# Mutating a minibinder against DinB

The target was the damage-inducible protein DinB from Chloroflexota, or possibly one domain of it.

Target sequence: MNIQDIHFLFEYNYWGNKKILSACKNVTQEQFLASGDFPYGGLRGTLLHIVDGERLWRVLFETQRVTEDEDLIADDFPTFESLEKKFQEEEKLMHAYLSKLKDEDMESHLKYTTTEGVQRDRILWHCFYHLVNHGTQHRSEAAALLTSYGSSPGDLDVTVFLNELKK

Starting binder: SDPNLTPAEQRKVRQRRLRYEHKRLLRQLGNAYVRNAPDAVVAAIKGDIQAVMDQLAEVTDGDAALMAELREEVRRVEKYPASYSYGGL

Predicted starting complex, target first:
């Protein structure tokens, strides 16, 4: 993996997020807040988990620390618009971080201690792949909820993204 | 606490801190299940979660929607413990 491959992965990630967030504009406040049976609840909880994961990994990439004091809580996101703003802010911050990387960084190691005291040593580009794959997993849960509300985001296939890039 | 805050503002600060503590304890519970921790360890974490939920009930005057949400979050950890272990952090 080189830096251009990583930029491609993150552009797909943000394209997927935009598809989901666009579909969210057609749900009611009640639907946004409704409870659900996915691991992080309903639509708000699932979206919050996606962006909190992006924030957590970005802070870990930048500082090599895992900390709980910046975790996002649902109480701070009473409306879809407040959560959409957070996605936009996180995308900007992640782009700023990624712009500092070089090809030689892709095989570098990210070393950190988890909140449980576990020592980790991971190849950096594996962590980037994990974050994008994590986003795909939870976007699928959000898409299921949105489809049940009559506001499907459509296909989130990477090949759909690739077809859009050819334009 | 900030002495310039009104009592209502101080309650919001305490509620926010307790919400963060609740989230942290849910993660500990998920980790405990994933690692097959002893029953006594799991019970201690659940006791800490209940103590935080009791304090949240006090500071929010038993807000029914919030308390229902907090109970559902605990239920989801028990159903999906791997999701609360930071999913491969």
């Amino acid at each position: 993996m080189n830096i251009q491959d990583i930029h491609f992965l993150f552009e797909y990630n943000y394209w997927g997020n935009k598809k989901i967030l666009s579909a969210c504009k057609n749900v009611t406040q009640e639907q946004f807040l409704a409870s659900g049976d996915f691991p992080y609840g309903g639509l708000r909880g699932t979206l919050l988990h996606i962006v909190d994961g992006e924030r957590l990994w970005r802070v870990l990439f930048e500082t090599q620390r895992v900390t709980e004091d910046e975790d996002l809580i649902a109480d701070d996101f009473p409306t879809f618009e407040s959560l959409e703003k957070k996605f936009q802010e996180e995308e900007k911050l992640m782009h700023a971080y990624l712009s500092k990387l070089k090809d030689e960084d892709m095989e570098s190691h990210l070393k950190y201690t988890t909140t449980e005291g576990v020592q980790r040593d991971r190849i950096l580009w594996h962590c980037f792949y994990h974050l994008v794959n994590h986003g795909t997993q939870h976007r699928s849960e959000a898409a299921a909820l949105l489809t049940s509300y009559g506001s499907s985001p459509g296909d989130l296939d990477v090949t759909v993204f690739l077809n859009e890039l050819k334009k | 606490s900030d002495p310039n805050l009104t009592p209502a503002e101080q309650r919001k600060v305490r509620q926010r801190r307790l919400r963060y503590e609740h989230k942290r304890l849910l993660r500990q519970l998920g980790n405990a299940y994933v690692r097959n921790a002893p029953d006594a360890v799991v019970a201690a974490i659940k006791g800490d979660i209940q103590a935080v939920m009791d304090q949240l009930a006090e500071v929010t005057d038993g807000d029914a929607a919030l308390m229902a949400e907090l109970r559902e979050e605990v239920r989801r950890v028990e159903k999906y413990p791997a999701s609360y272990s930071y999913g491969g952090l």

All structures and binding effects described here were predicted by computation, and none was measured.

## Variant 1: Q28H and N31H

Q28H and N31H, both in the binder's first helix, left predicted affinity about the same. Asn31 had hydrogen-bonded to the target's Glu116, while Gln28 had no stable partner. Both histidines lay against Glu116, and His28 took over the hydrogen bond, perhaps an even trade. The starting design remained the template, the best design so far and the basis for the next variant.

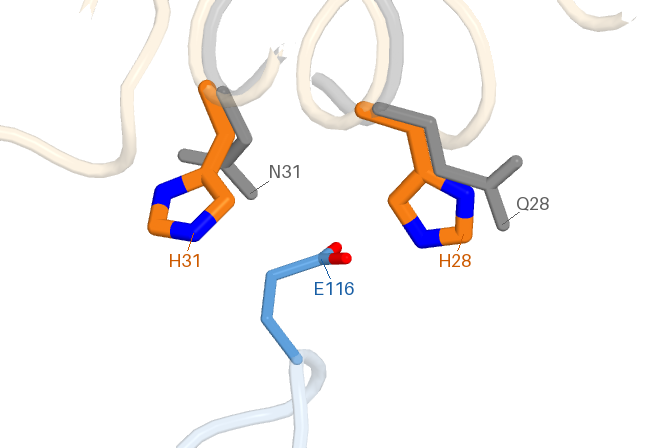
Q28H and N31H beside the target's Glu116, with old side chains in gray, new ones in orange and target residues in blue. The close-ups each come from a single predicted structure, whose polar contacts are dashed; the text follows the consensus of the predictions, so the two can differ.

## Variant 2: R16A

R16A weakened predicted binding and was dropped. From the first helix, Arg16 had rested on the target's Ile73 and formed a salt bridge with its Asp76. Alanine, short and uncharged, did neither. The binder's Arg19 picked up contact with Ile73, but apparently could not make up the difference.

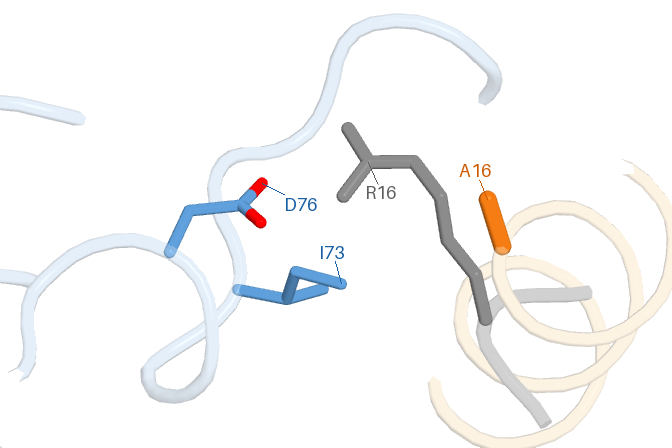
R16A with the target's Ile73 and Asp76.

## Variant 3: R16L and R24Y

With R16L and R24Y in the first helix, predicted affinity fell. Leu16 preserved contact with the target's Ile73 but lost the salt bridge to Asp76. Arg24 had paired with the target's Glu68, whereas Tyr24 leaned on its Thr115. Removing positive charge opposite an acidic surface was the likely cost, though neither mutation could be blamed alone. Neither was kept.

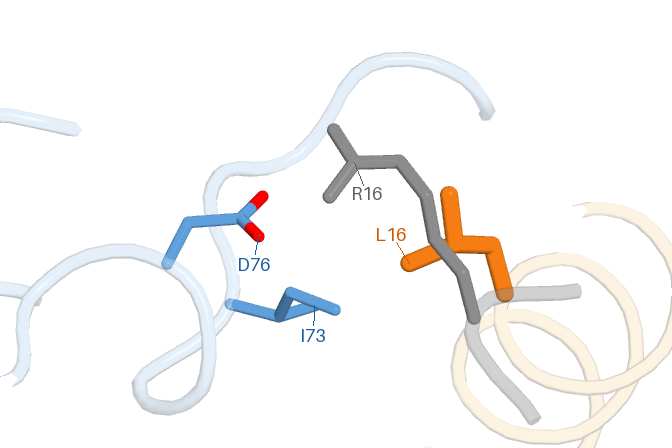
R16L next to the target's Ile73 and Asp76.

## Variant 4: R76T and L89M

Combining R76T in the third helix with L89M at the C-terminus gave a predicted loss, so the template stood. Arg76 had stretched along the target's Pro39, Tyr40 and Gly41. Threonine reached only Pro39, and the binder's Tyr84 lost its hydrogen bond to that residue's backbone.

Like leucine, Met89 nestled against the target's Leu56, Trp57 and Val66. Its backbone still bonded to the target's Arg122 but exchanged Arg120 for Tyr112. Either mutation could have contributed.

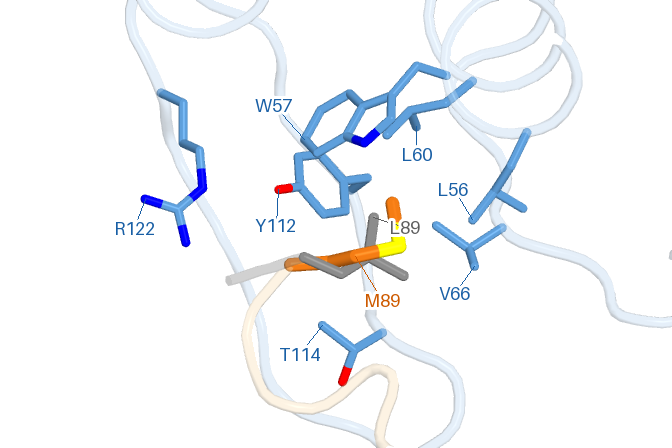
L89M among the target's Leu56, Trp57, Val66, Tyr112 and Arg122.

## Variant 5: R76K

R76K caused a large predicted loss and was discarded. Lysine hydrogen-bonded to the backbone of the target's Gly36, giving up arginine's contacts from Pro39 to Gly41. The binder's Tyr80 also lost its hold on the target's Asp37 and Pro39. Since the charge was unchanged, the damage probably came from a poorer fit along this loop.

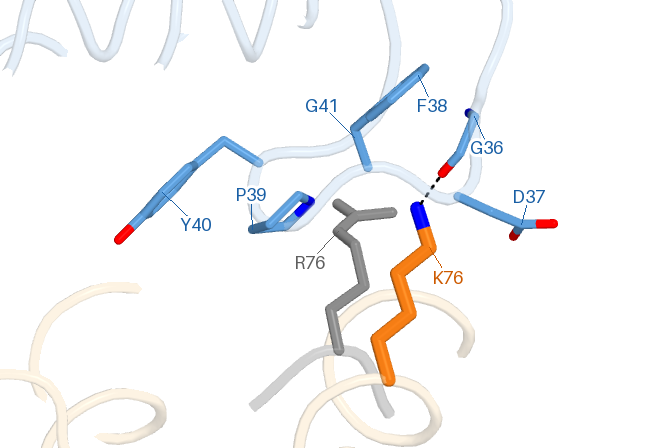
R76K beside the target loop from Gly36 to Gly41.

## Variant 6: Y80R

Predicted binding hardly moved with Y80R, in the binder's C-terminal loop. Tyrosine had covered the target's Pro39 and hydrogen-bonded to its Asp37 backbone, while arginine only grazed Pro39. New backbone hydrogen bonds from the binder's Gly87 to the target's Trp57 and His130 may have offset contacts lost here and elsewhere. The template kept tyrosine.

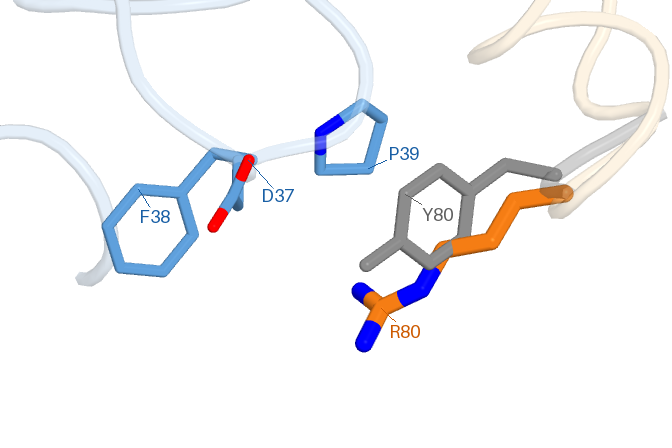
Y80R with the target's Asp37, Phe38 and Pro39.

## Variant 7: Q15K

Q15K, in the first helix, made no appreciable difference to predicted affinity and was not adopted. Glutamine had just brushed the target's Asp75, and lysine formed a salt bridge with it. That aspartate was already paired with the binder's Arg19, which may be why another positive charge added little.

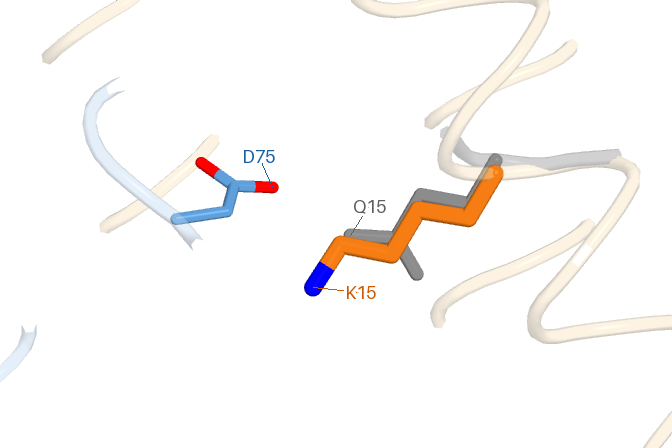
Q15K near the target's Asp75.

## Variant 8: Y84W

Predicted affinity held level with Y84W, and the template was unchanged. At this loop position, both rings lay against the target's Tyr40 and hydrogen-bonded to its Pro39 backbone, suggesting that either aromatic donor could serve. An added salt bridge from the binder's Lys79 to the target's Asp37 brought no evident benefit.

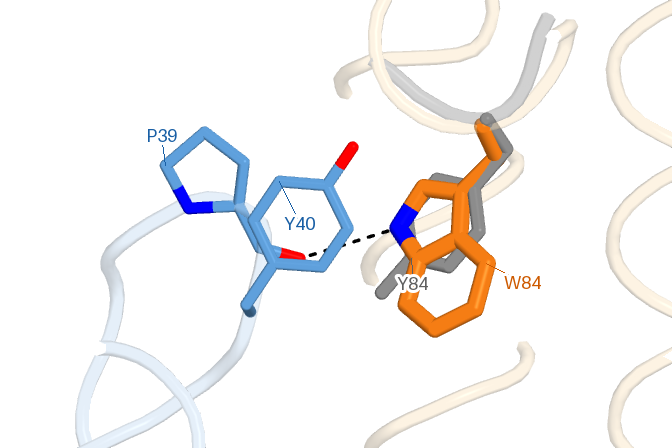
Y84W with the target's Pro39 and Tyr40.

## Variant 9: R19H and Y80M

R19H and Y80M together lowered predicted affinity and were set aside. In the first helix, His19 touched the target's Ile73 but replaced arginine's salt bridge to Asp75 with a hydrogen bond. Met80 stayed on the target's Pro39 but lacked tyrosine's hydroxyl for bonding to the Asp37 backbone. Because Y80R had shed that bond without harm, the lost charge at position 19 was a plausible cause, though it was not isolated.

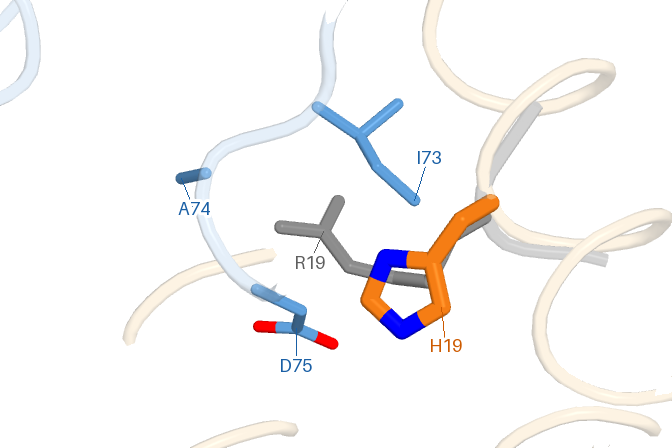
R19H beside the target's Ile73, Ala74 and Asp75.

## Variant 10: N31E

N31E was roughly neutral for predicted binding and was not carried forward. Glutamate stayed against the target's Glu116, but asparagine's hydrogen bond gave way to two negative charges close together. That would normally be unfavorable, so the contacts did not explain the tolerance.

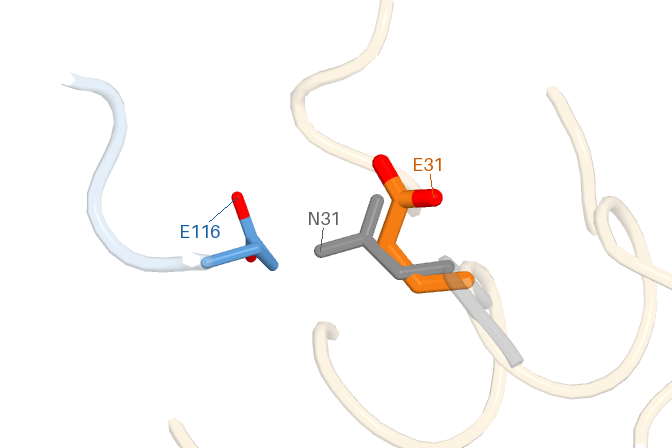
N31E next to the target's Glu116.

## Variant 11: R19N and K23T

Predicted binding was weaker with R19N and K23T, both in the first helix. Asn19 touched the target's Ile73 and hydrogen-bonded to Asp75 in place of the salt bridge. Lys23 had paired with the target's Asp52, rested on Asp71 and bonded to the Leu72 backbone, while threonine made no lasting contact. Again, less positive charge may have suited this acidic patch poorly. The template kept both original residues.

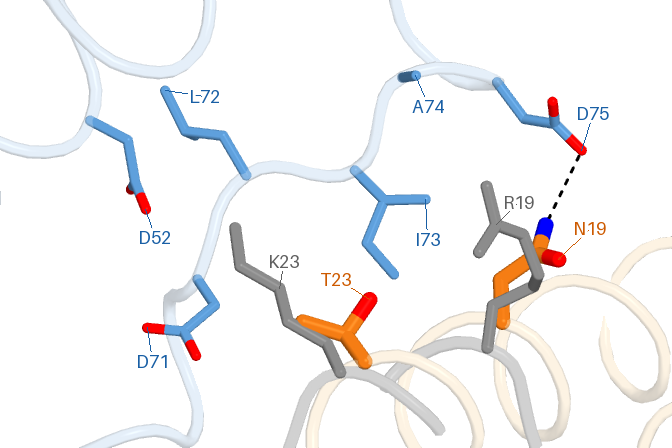
R19N and K23T with the target's Asp52, Asp71, Leu72, Ile73 and Asp75.

## Variant 12: R76Q and S83L

Pairing R76Q with S83L produced a predicted loss, and both were dropped. Gln76 only skimmed the target's Phe38 and Pro39, where arginine had lain along the loop. In the binder's own loop, Leu83 retained serine's packing and backbone hydrogen bond with the target's Tyr40 and added contact with Pro39. The lost contacts pointed toward position 76, without ruling out a cost from Leu83.

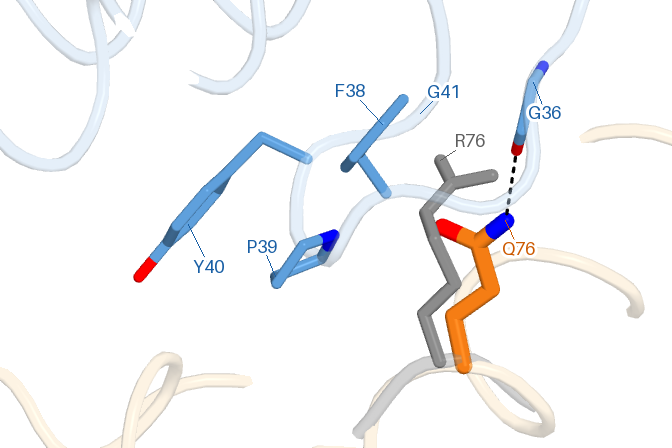
R76Q beside the target's Gly36, Phe38, Pro39, Tyr40 and Gly41.

## Variant 13: K23R

K23R left predicted affinity essentially unchanged, so lysine stayed. Arginine preserved the salt bridge to the target's Asp52 and added one to Asp71, but lost the hydrogen bond to its Leu72 backbone. The binder's Arg76 also slipped off the target's Pro39. These changes may have cancelled out.

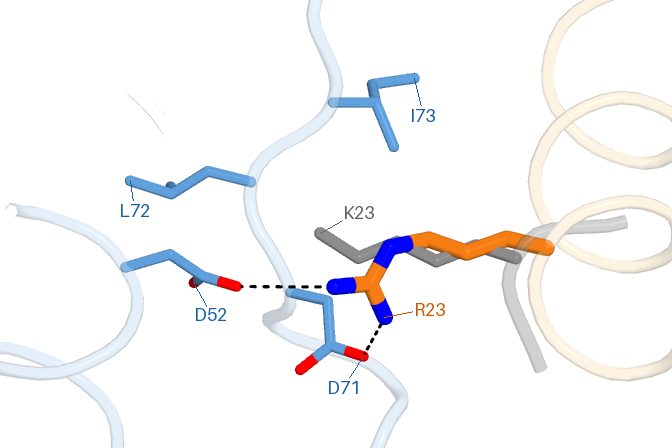
K23R among the target's Asp52, Asp71, Leu72 and Ile73.

## Variant 14: K23N and Y86D

K23N and Y86D brought a large predicted gain, and this variant became the template. In the C-terminal loop, Tyr86 had made only glancing contact with the target's Leu56, Asp71 and Thr115. The smaller Asp86 settled against the target's Thr114 and Glu116, hydrogen-bonding to the former and to the backbone of the latter.

Asn23 gave up lysine's contacts and merely brushed the target's Ile73, which the binder's Arg19 now leaned on. A carboxylate readily accepts hydrogen bonds from hydroxyls and backbone amides, making Asp86 an appealing explanation, but neither mutation was tried alone.

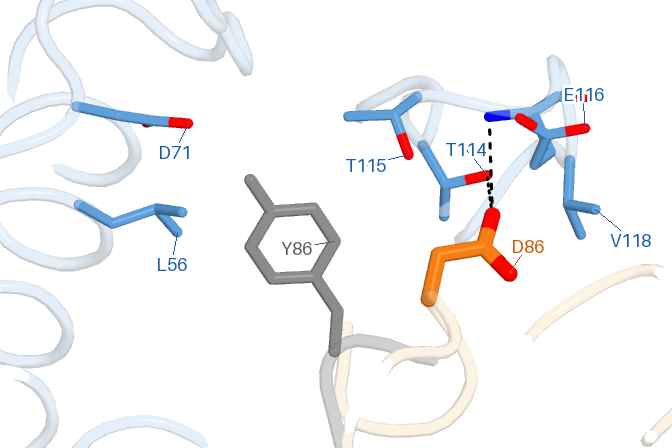
Y86D with the target's Leu56, Asp71, Thr114, Thr115 and Glu116.

## Variant 15: L89D

On the new template, L89D lowered predicted affinity and was rejected. Leu89 had sat against the target's Trp57, with its backbone bonded to the target's Arg120 and Arg122. Aspartate formed salt bridges with both arginines and a hydrogen bond to the target's Tyr112, but left Trp57. Farther away, the binder's Tyr20 lost its grip on the target's Asp71. The new polar contacts apparently did not repay these losses.

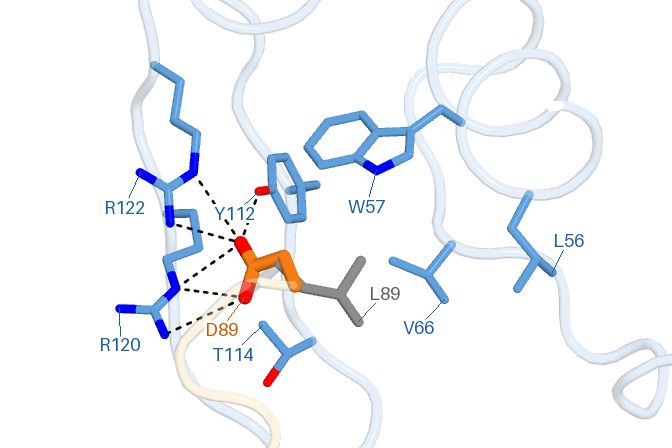
L89D among the target's Trp57, Tyr112, Arg120 and Arg122.

## Variant 16: R76L

Predicted affinity rose with R76L, which joined the template. Arginine had lain against the target's Tyr40 and Gly41, whereas leucine only lightly touched Gly36 and the stretch from Phe38 to Gly41. Those direct contacts did not explain the gain.

Nearby, however, the binder's Arg75 formed a salt bridge with the target's Asp37, and the binder's Glu72 and Tyr80 gained packing against the target's Ser35 and Asp37, respectively. A compact, nonpolar, helix-friendly leucine may have helped its neighbors settle onto the loop.

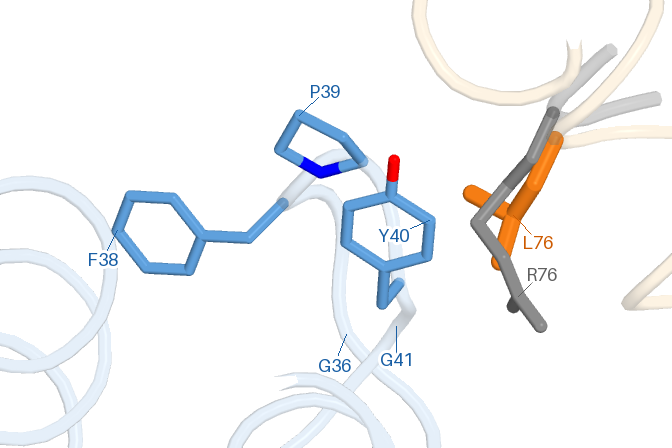
R76L beside the target's Gly36, Phe38, Pro39, Tyr40 and Gly41.

## The final design: K23N, R76L and Y86D

Variant 16 was the best overall, carrying K23N, R76L and Y86D. Its predicted binding was far stronger than the starting design's, and its interface was modelled with confidence.

Final binder: SDPNLTPAEQRKVRQRRLRYEHNRLLRQLGNAYVRNAPDAVVAAIKGDIQAVMDQLAEVTDGDAALMAELREEVRLVEKYPASYSDGGL

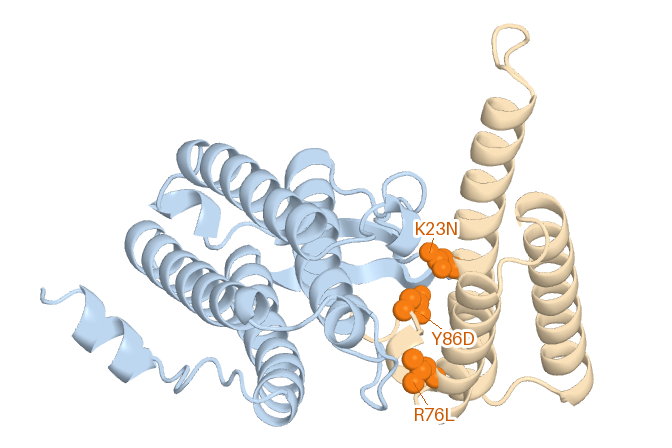
The whole final complex, with the target in pale blue, the binder in pale orange and the side chains changed by K23N, R76L and Y86D as orange spheres.

## What DinB wants from a binder

The predictions favored positive side chains on the binder's first helix, facing the target's acidic stretch from Glu68 to Asp76. Arg16, Arg19 and Arg27 supplied salt bridges, supported by the binder's aromatic Tyr20. The evidence was clearest for Arg16, while position 23 could do without its charge, at least alongside Y86D.

Opposite the target loop around Pro39, the predictions preferred leucine at binder position 76, followed by arginine. Lysine was strongly disfavored, and threonine and glutamine appeared only in pairs with weaker predicted binding. The binder's Tyr80 and Tyr84 combined packing with hydrogen bonds to the target's backbone, although arginine was tolerated at 80 and tryptophan at 84.

Near the binder's C-terminus, the favored design had a small hydrogen-bond acceptor, Asp86, against the target's Thr114 and Glu116 backbone, and a hydrophobic Leu89 against its Trp57. The predictions argued against trimming Arg16 to alanine, putting aspartate at position 89, or counting on an extra salt bridge alone to help.